# Side-chain swaps in a nanobody designed against Phyllosticta glutathione S-transferase

The target is glutathione S-transferase from Phyllosticta: MGSVAPFGKLYSYNPSPRVSRILAVAKLNGLEIDIPADFKMGETNKTPEFLAKWPAGKVPSFEDADGNPIADSDAIAQYVAESGPKASQLLGETALERARVRQWICYSEGDIFVPFTPLIVWRFGIRPYDEKVENDGVATIAKGLAVLERHFKGGRQWVATDKLSLADISLASSLLWPFAHVVDEKQRSECPSVMSWFERVLAVPEVREAFGEPKYIDARKVPQ

The starting nanobody, numbered sequentially along its chain, is: QVQLQESGGGLVQAGESLRLSCAASGGTLSDYVNGWFRQAPGKEREFVASIGYGDITYYAMDFVKGRFTISRDNSKNTLYLQMNSLKPEDTAVYYCAARDPNSPDVFPFAMEYWGQGTQVTVSS

Computed backbone of the complex, before any changes:
């Protein structure tokens, strides 16, 4: 077996659901991505050299084998999806399918992951607990799950098309931490079609390898 | 700017315990989110544990939960990692780290200040 030159370098701290979605897509397309071990958040991403390539200084940031920089995990995941033999499956075969894949990717970021982040910060000790923030966030994620439950209840196997797409990978990665930290057993029992779909996505070998074993919190943490 | 220095690493046998220390200077540890990371040879640096506002702790993956305890002593401006029931798989360089809680990245894994590391080797 010959070695395969890396498709590019991905700069980020670990772990990160944003990294996990990129790696899953890379594995599905047979693309190898190098994650440099010498990257130091707070140092490397503030250098003039880094900022010349990625002006926002944020991670994940990507540089392909030709030196072309791309930022934003959704944009990186799209580039990786488009760069291998499963591009049409992952991104959509028709204009309508491509629109539906994009629709659910936007939903994943805007309606699931972004509204979730205030719930995690006190759990990690970044910011203090705030009861209104907690209650509002829990209600928001419950609404997001209810939308998904209605969408899947008719027997859909995949979120956007008839096959696994980037929309499934992006949405499932955005749910990894909500299920691990906030969405407890009671709440999960209220969205069984979403849970069936989530387990289906994680049953795909390349996805499982990139995401690892899913964690499911039993009961939502309460402040001391 | 806070500066961090680890100590307490060394060679131990499987099943033994070890406590790592991280002394801080140029800043007060309790003003930051503090954490421990480790890096085995040829592997990516991985998160172990963090302690932040209100002494809230978070531990990576269940495989370290229950064996490792992060704590800090604010009177000594020192962060600790108590490691019990050590396994050969725990062999790594262990790093102390800190981040400003007002940094725009909301995840504890985005540490901004790093120590030099201390080697822990667990023989079978």
């Amino acid at each position: 077996m010959g070695s395969v030159a890396p498709f590019g370098k991905l700069y980020s701290y670990n772990p990160s659901p944003r990294v996990s979605r990129i790696l899953a897509v890379a594995k599905l397309n047979g693309l190898e991505i190098d994650i440099p071990a010498d990257f130091k958040m707070g140092e490397t991403n503030k250098t003039p050299e880094f900022l010349a390539k990625w002006p926002a200084g944020k991670v994940p940031s990507f540089e392909d084998a030709d030196g072309n920089p791309i930022a934003d995990s959704d944009a990186i995941a799209q580039y990786v999806a488009e760069s291998g033999p499963k591009a049409s499956q992952l991104l959509g075969e028709t204009a309508l399918e491509r629109a539906r894949v994009r629709q659910w990717i936007c939903y994943s970021e805007g309606d699931i992951f972004v509204p979730f982040t205030p719930l995690i910060v006190w759990r990690f000790g970044i910011r203090p607990y705030d009861e209104k923030v907690e209650n509002d966030g829990v209600a928001t994620i419950a609404k997001g799950l209810a939308v998904l439950e209605r969408h899947f209840k008719g027997g859909r196997q995949w979120v956007a098309t008839d096959k696994l797409s980037l929309a499934d990978i992006s949405l499932a990665s955005s749910l990894l931490w909500p299920f691990a930290h906030v969405v407890d057993e009671k709440q999960r029992s209220e969205c069984p079609s979403v849970m069936s779909w989530f387990e289906r996505v994680l049953a795909v070998p390349e996805v499982r390898e990139a995401f690892g074993e899913p964690k499911y919190i039993d009961a939502r943490k309460v402040p001391q | 700017q806070v500066q961090l220095q680890e100590s307490g690493g060394g060679l131990v046998q499987a099943g033994e315990s070890l406590r790592l220390s991280c002394a801080a200077s140029g800043g007060t540890l309790s003003d930051y989110v503090n954490g421990w990371f480790r890096q085995a040879p040829g592997k990516e640096r991985e998160f172990v544990a963090s302690i932040g506002y209100g002494d809230i702790t978070y531990y990576a993956m269940d495989f370290v939960k229950g064996r490792f305890t992060i704590s800090r002593d604010n009177s000594k401006n020192t962060l600790y990692l108590q490691m019990n029931s050590l396994k050969p798989e725990d062999t790594a360089v262990y790093y102390c780290a800190a981040r400003d809680p007002n940094s725009p990245d909301v995840f504890p894994f985005a540490m901004e200040y790093w120590g030099q590391g201390t080697q822990v080797t667990v023989s079978s």

All structures and binding outcomes here are computed predictions, not measurements.

Candidate 1. The starting nanobody, the first template, receives Gly52Leu + Tyr58Phe in CDR2. Gly52 grazes target Gly125, while Tyr58 lies against target Phe124 and hydrogen-bonds to His181. The modelled interface deteriorates sharply, leaving no reliable binding arrangement. Leucine may crowd a position suited to glycine, and phenylalanine lacks tyrosine's hydroxyl, but the two effects cannot be separated.

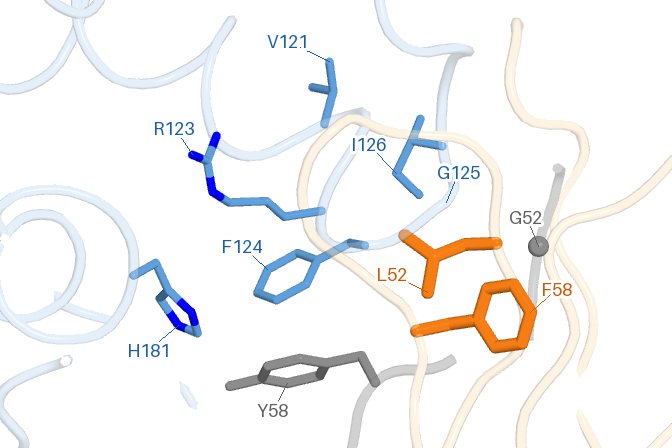
Gly52Leu + Tyr58Phe, overlaid on the template's pose near target Phe124, Gly125 and His181, with old side chains gray, new ones orange and target residues blue. These views use one predicted model apiece and draw its polar contacts as dashes; the discussion ignores those that don't recur across predictions.

Candidate 2. Val106Ile + Phe109Trp enlarges two CDR3 residues. Val106 touches target Thr117 and Val121, and Phe109 touches Tyr13, Asn14, Pro15 and Trp177. The pair is predicted to strengthen binding and becomes the template. Ile106 additionally reaches target Phe113 and Ile120, while Trp109 gives up Asn14 but hydrogen-bonds to the Pro15 backbone. Binder Phe107 also gains target Pro17. Fuller coverage of a hydrophobic helix face and the indole's hydrogen-bond donor probably contribute.

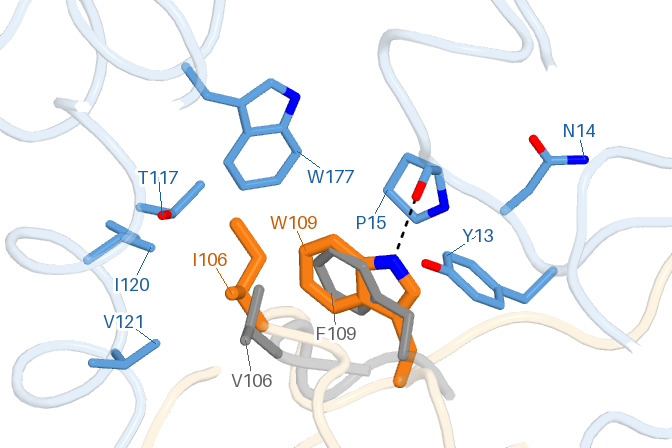
Val106Ile + Phe109Trp, with target Tyr13, Pro15, Ile120, Val121 and Trp177.

Candidate 3. The swaps are Tyr53Pro + Tyr58Phe + Trp109Thr + Ala110Gln. Tyr53 shares a backbone hydrogen bond with target Gly125 and touches Arg127 and Pro128. Tyr58 meets target Phe124 and His181, Trp109 holds the contacts just described, and Ala110 touches Tyr13. This candidate comes out far behind in the prediction and cannot be placed with confidence. Plausible causes include the loss of two large rings and proline's lack of a backbone NH.

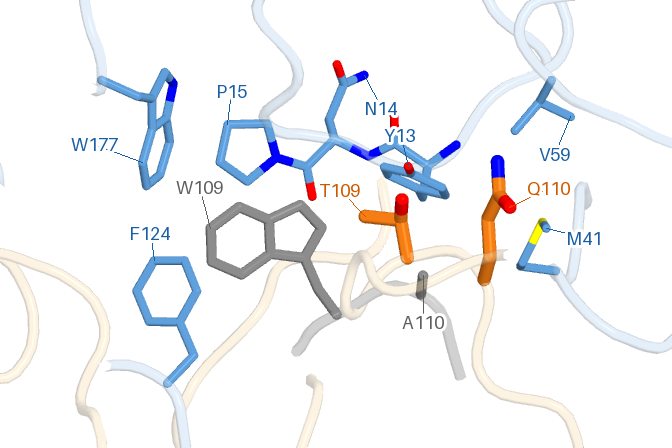
Trp109Thr + Ala110Gln, overlaid on the template's pose near target Tyr13, Pro15 and Trp177.

Candidate 4. Ile56Val + Glu112Ser shortens a CDR2 residue touching target Gly125 and a CDR3 residue that only brushes Gly42. The modelled interface improves, and both swaps enter the template. Val56 keeps Gly125, and Ser112 lightly touches target Met41, Gly42 and Glu43. Elsewhere, binder Ile106 gains target Phe116 and binder Phe107 gains Phe124. The local contacts explain little, although CDR3 may settle more closely against the helix.

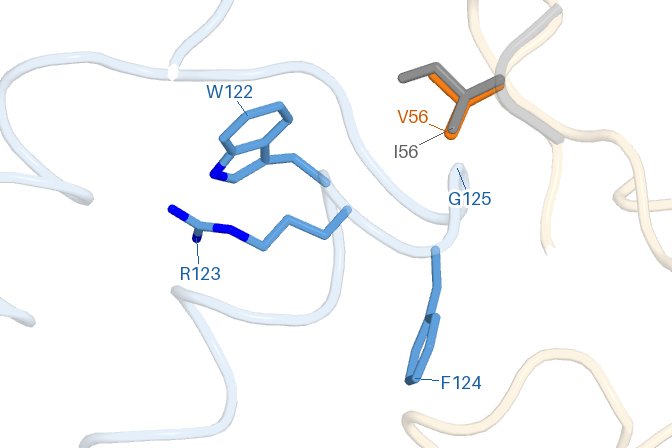
Ile56Val, beside target Trp122, Arg123, Phe124 and Gly125.

Candidate 5. Tyr58Glu + Ala110Leu replaces the ring against target Phe124 and His181 and the methyl against Tyr13. Predicted binding weakens greatly, and no dependable pose emerges. A carboxylate is probably a poor substitute for a ring on this aromatic surface, and leucine may not fit where alanine does.

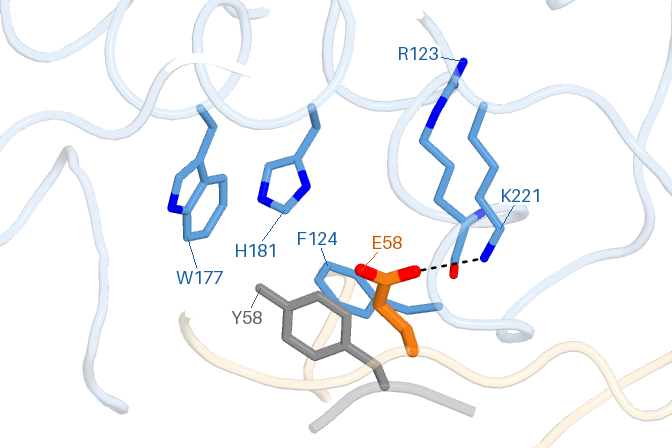
Tyr58Glu, with target Phe124, Trp177 and His181.

Candidate 6. Tyr58Lys + Pro108Glu changes two residues that touch target Phe124, with Tyr58 also meeting His181. The candidate falls far behind in the prediction, and its placement is uncertain. Two charges now replace nonpolar packing around one phenyl ring, a likely penalty, and removing proline may also loosen CDR3.

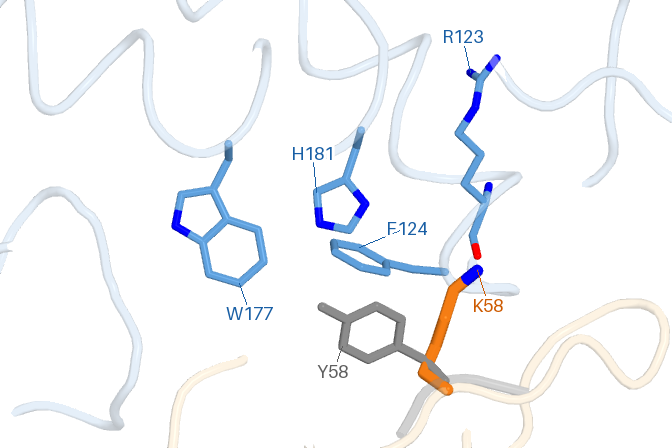
Tyr58Lys, overlaid on the template's pose near target Phe124 and His181.

Candidate 7. Val33Phe + Arg99Lys alters residues in CDR1 and CDR3 that both touch target Ile126. The swaps are predicted to weaken binding and are not kept. Both new residues retain Ile126, which binder Pro108 also touches, and Phe33 reaches target Phe124. However, binder Ile106 loses target Phe113, Phe116 and Ile120. The larger ring may displace CDR3 from the helix, though a role for lysine cannot be excluded.

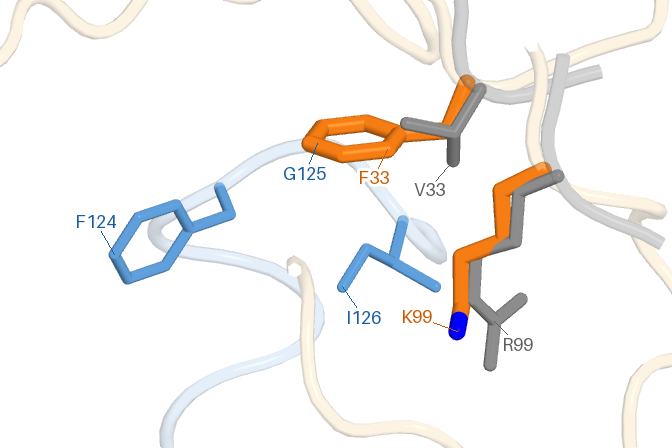
Val33Phe + Arg99Lys, with target Phe124, Gly125 and Ile126.

Candidate 8. This candidate carries Tyr58Lys + Arg99Phe + Asp100Leu + Phe107Leu. In the template, Tyr58 meets target Phe124 and His181, Arg99 touches Ile126, and Asp100 skims Lys46. Phe107 contacts target Tyr13, Pro17, Phe124 and Trp177. The modelled interface deteriorates severely, with no trustworthy pose. Removing two rings from a largely aromatic site is a reasonable explanation, but four simultaneous swaps obscure the cause.

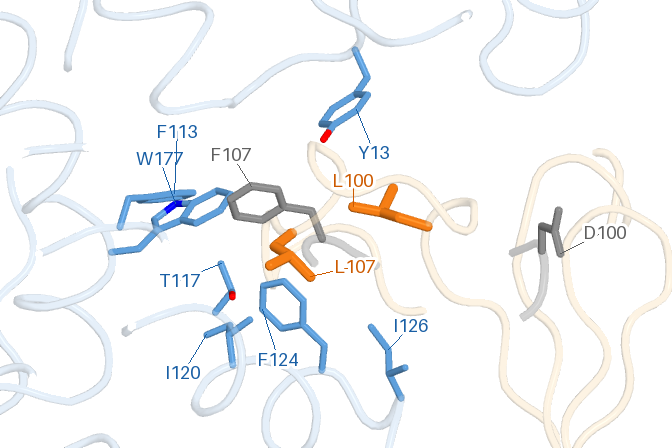
Asp100Leu + Phe107Leu, with target Tyr13, Phe113, Phe124 and Trp177.

Candidate 9. Arg99Met + Pro104Asp + Asp105Glu + Ser112Glu falls entirely within CDR3. Arg99 touches target Ile126, Pro104 has no steady partner, Asp105 contacts and hydrogen-bonds to Tyr13, and Ser112 brushes Met41 through Glu43. The set comes out ahead in the prediction and becomes the template. Met99 keeps Ile126, and Asp104 forms a salt bridge with target Lys58. Glu105 retains the Tyr13 bond and adds Met41. The restored Glu112 now rests on target Met41 and Gly42 and pairs with Lys46, while binder Ile106 loses target Phe116. Charge pairing with the two lysines probably helps, although no swap is tested alone.

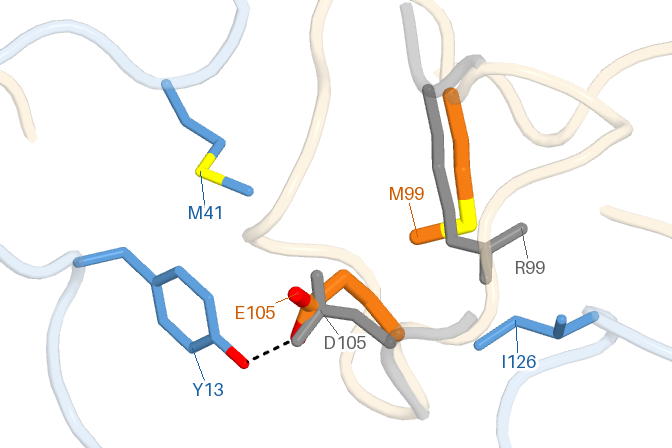
Arg99Met + Asp105Glu, with target Tyr13, Met41 and Ile126.

Candidate 10. Met99Val + Pro108Trp changes the residues touching target Ile126 and Phe124, respectively. A large loss of binding is predicted, and the complex has no well-defined arrangement. Valine may be too short to reach Ile126. Since both glutamate and tryptophan at binder position 108 accompany large losses, proline's compact, rigid shape may matter more than hydrophobicity alone.

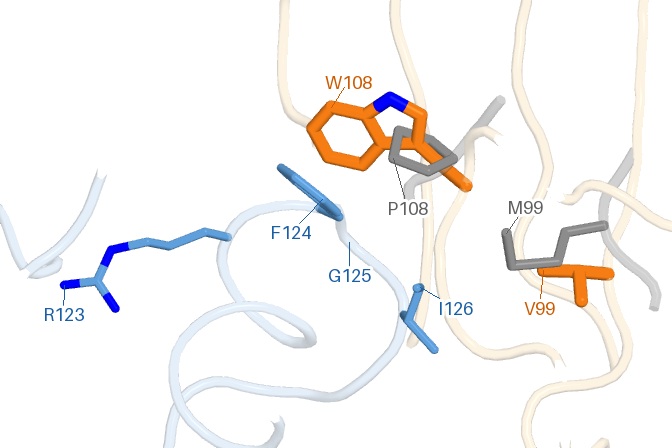
Met99Val + Pro108Trp, near target Phe124, Gly125 and Ile126.

Candidate 11. Val56Thr + Met99Arg puts polar side chains at positions touching target Gly125 and Ile126. The candidate comes out behind in the prediction, so the template stays. Thr56 keeps Gly125, but Arg99 only grazes Ile126, and binder Glu112 loses target Met41 and the Lys46 salt bridge. New contacts from binder Met61 to target Lys215 and from the binder Pro101 backbone to target Arg127 apparently do not compensate. Methionine may suit Ile126 better, though the threonine could share responsibility.

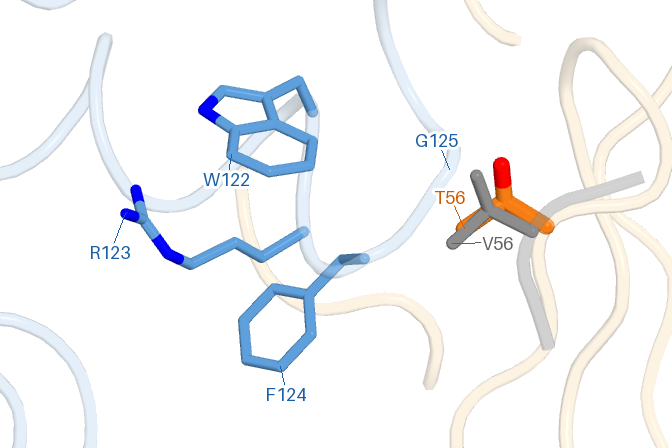
Val56Thr, beside target Trp122, Arg123, Phe124 and Gly125.

Candidate 12. The swaps are Val33Arg + Trp109Glu. Val33 touches target Ile126, while Trp109 contacts Tyr13, Pro15, Phe124 and Trp177 and bonds to the Pro15 backbone. The modelled interface deteriorates markedly. Arg33 still touches Ile126, but Glu109 keeps only Tyr13 and Trp177. The nanobody shifts, gaining contacts with target Trp122, Arg123 and Phe124 while its Tyr53 and Val56 release Gly125. Charges probably suit these nonpolar sites poorly, and a carboxylate cannot replace the indole as a donor.

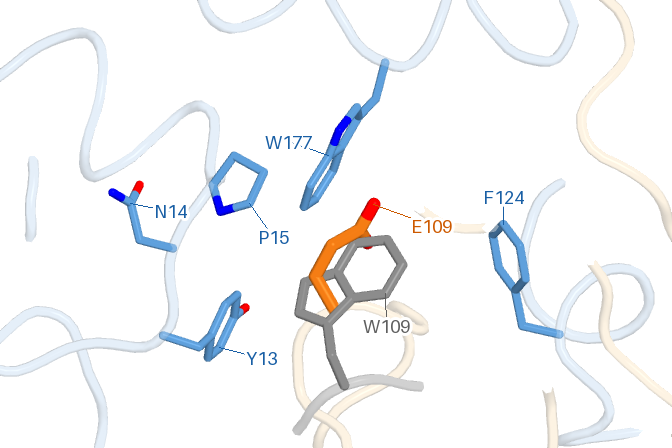
Trp109Glu, with target Tyr13, Pro15, Phe124 and Trp177.

Candidate 13. Val56Asp + Phe107Asn replaces the valine on target Gly125 and the ring among Pro17, Phe124 and Trp177. The pair is predicted to weaken binding substantially and yields no credible pose. Asparagine likely leaves the aromatic site underfilled, and aspartate may be costly to shield from water beside Gly125.

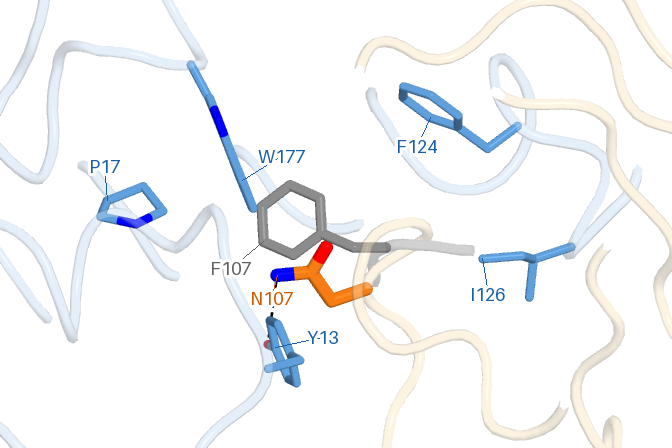
Phe107Asn, with target Tyr13, Pro17, Phe124 and Trp177.

Candidate 14. Tyr58Gln + Ser103Gly changes the ring on target Phe124 and a CDR3 serine in faint contact with Arg127. The prediction puts this candidate far behind, without a reliable placement. Because Ser103 makes so little contact, losing tyrosine is the likelier cause, although glycine could make the loop too flexible.

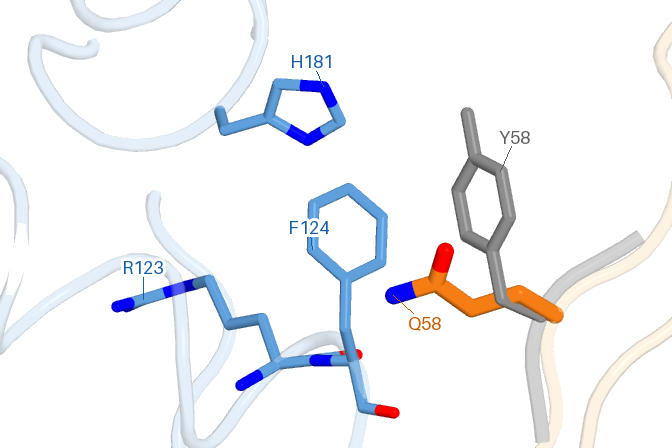
Tyr58Gln, overlaid on the template's pose near target Arg123, Phe124 and His181.

Candidate 9 is the best design overall, with a confidently modelled interface and far stronger predicted binding than the start. Its net changes are Ile56Val + Arg99Met + Pro104Asp + Asp105Glu + Val106Ile + Phe109Trp.

Its sequence is: QVQLQESGGGLVQAGESLRLSCAASGGTLSDYVNGWFRQAPGKEREFVASIGYGDVTYYAMDFVKGRFTISRDNSKNTLYLQMNSLKPEDTAVYYCAAMDPNSDEIFPWAMEYWGQGTQVTVSS

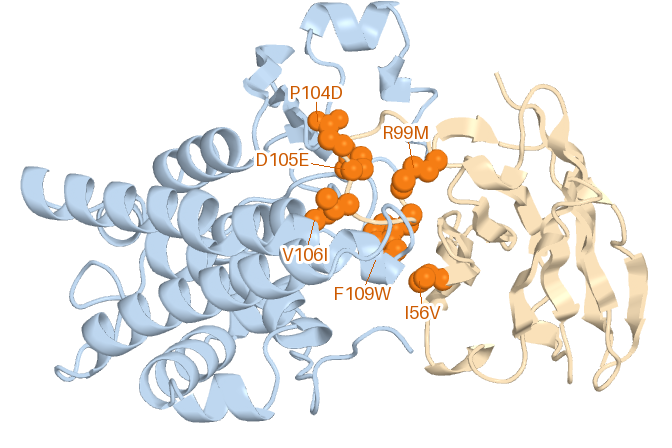
The final complex, with the target pale blue, the nanobody pale orange and side chains that differ from the start as orange spheres.

The predictions favor a binder with a hydrophobic CDR3 core. Ile106 covers the target helix at Phe113, Thr117, Ile120 and Val121. Phe107 and Trp109 supply rings for target Phe124 and Trp177, with Trp109 also meeting Tyr13 and bonding to the Pro15 backbone. Compact Pro108 and Ala110 flank the tryptophan. Around this core, acidic side chains are favored where they have partners: binder Asp104 with target Lys58, Glu112 with Lys46, and Glu105 with Tyr13.

At target Gly125 and Ile126, the preferred designs keep the binder's Tyr53 backbone bond and modest nonpolar side chains at 33, 56 and 99. Binder Tyr58 is best retained against target Phe124, since every candidate replacing it fares much worse, even with phenylalanine. Because swaps always come in groups, these single-position preferences remain inferences. The predictions argue against charged or small polar replacements for the interface rings, charges at binder positions 33, 56 and 108, and added bulk at 33, 52, 108 and 110.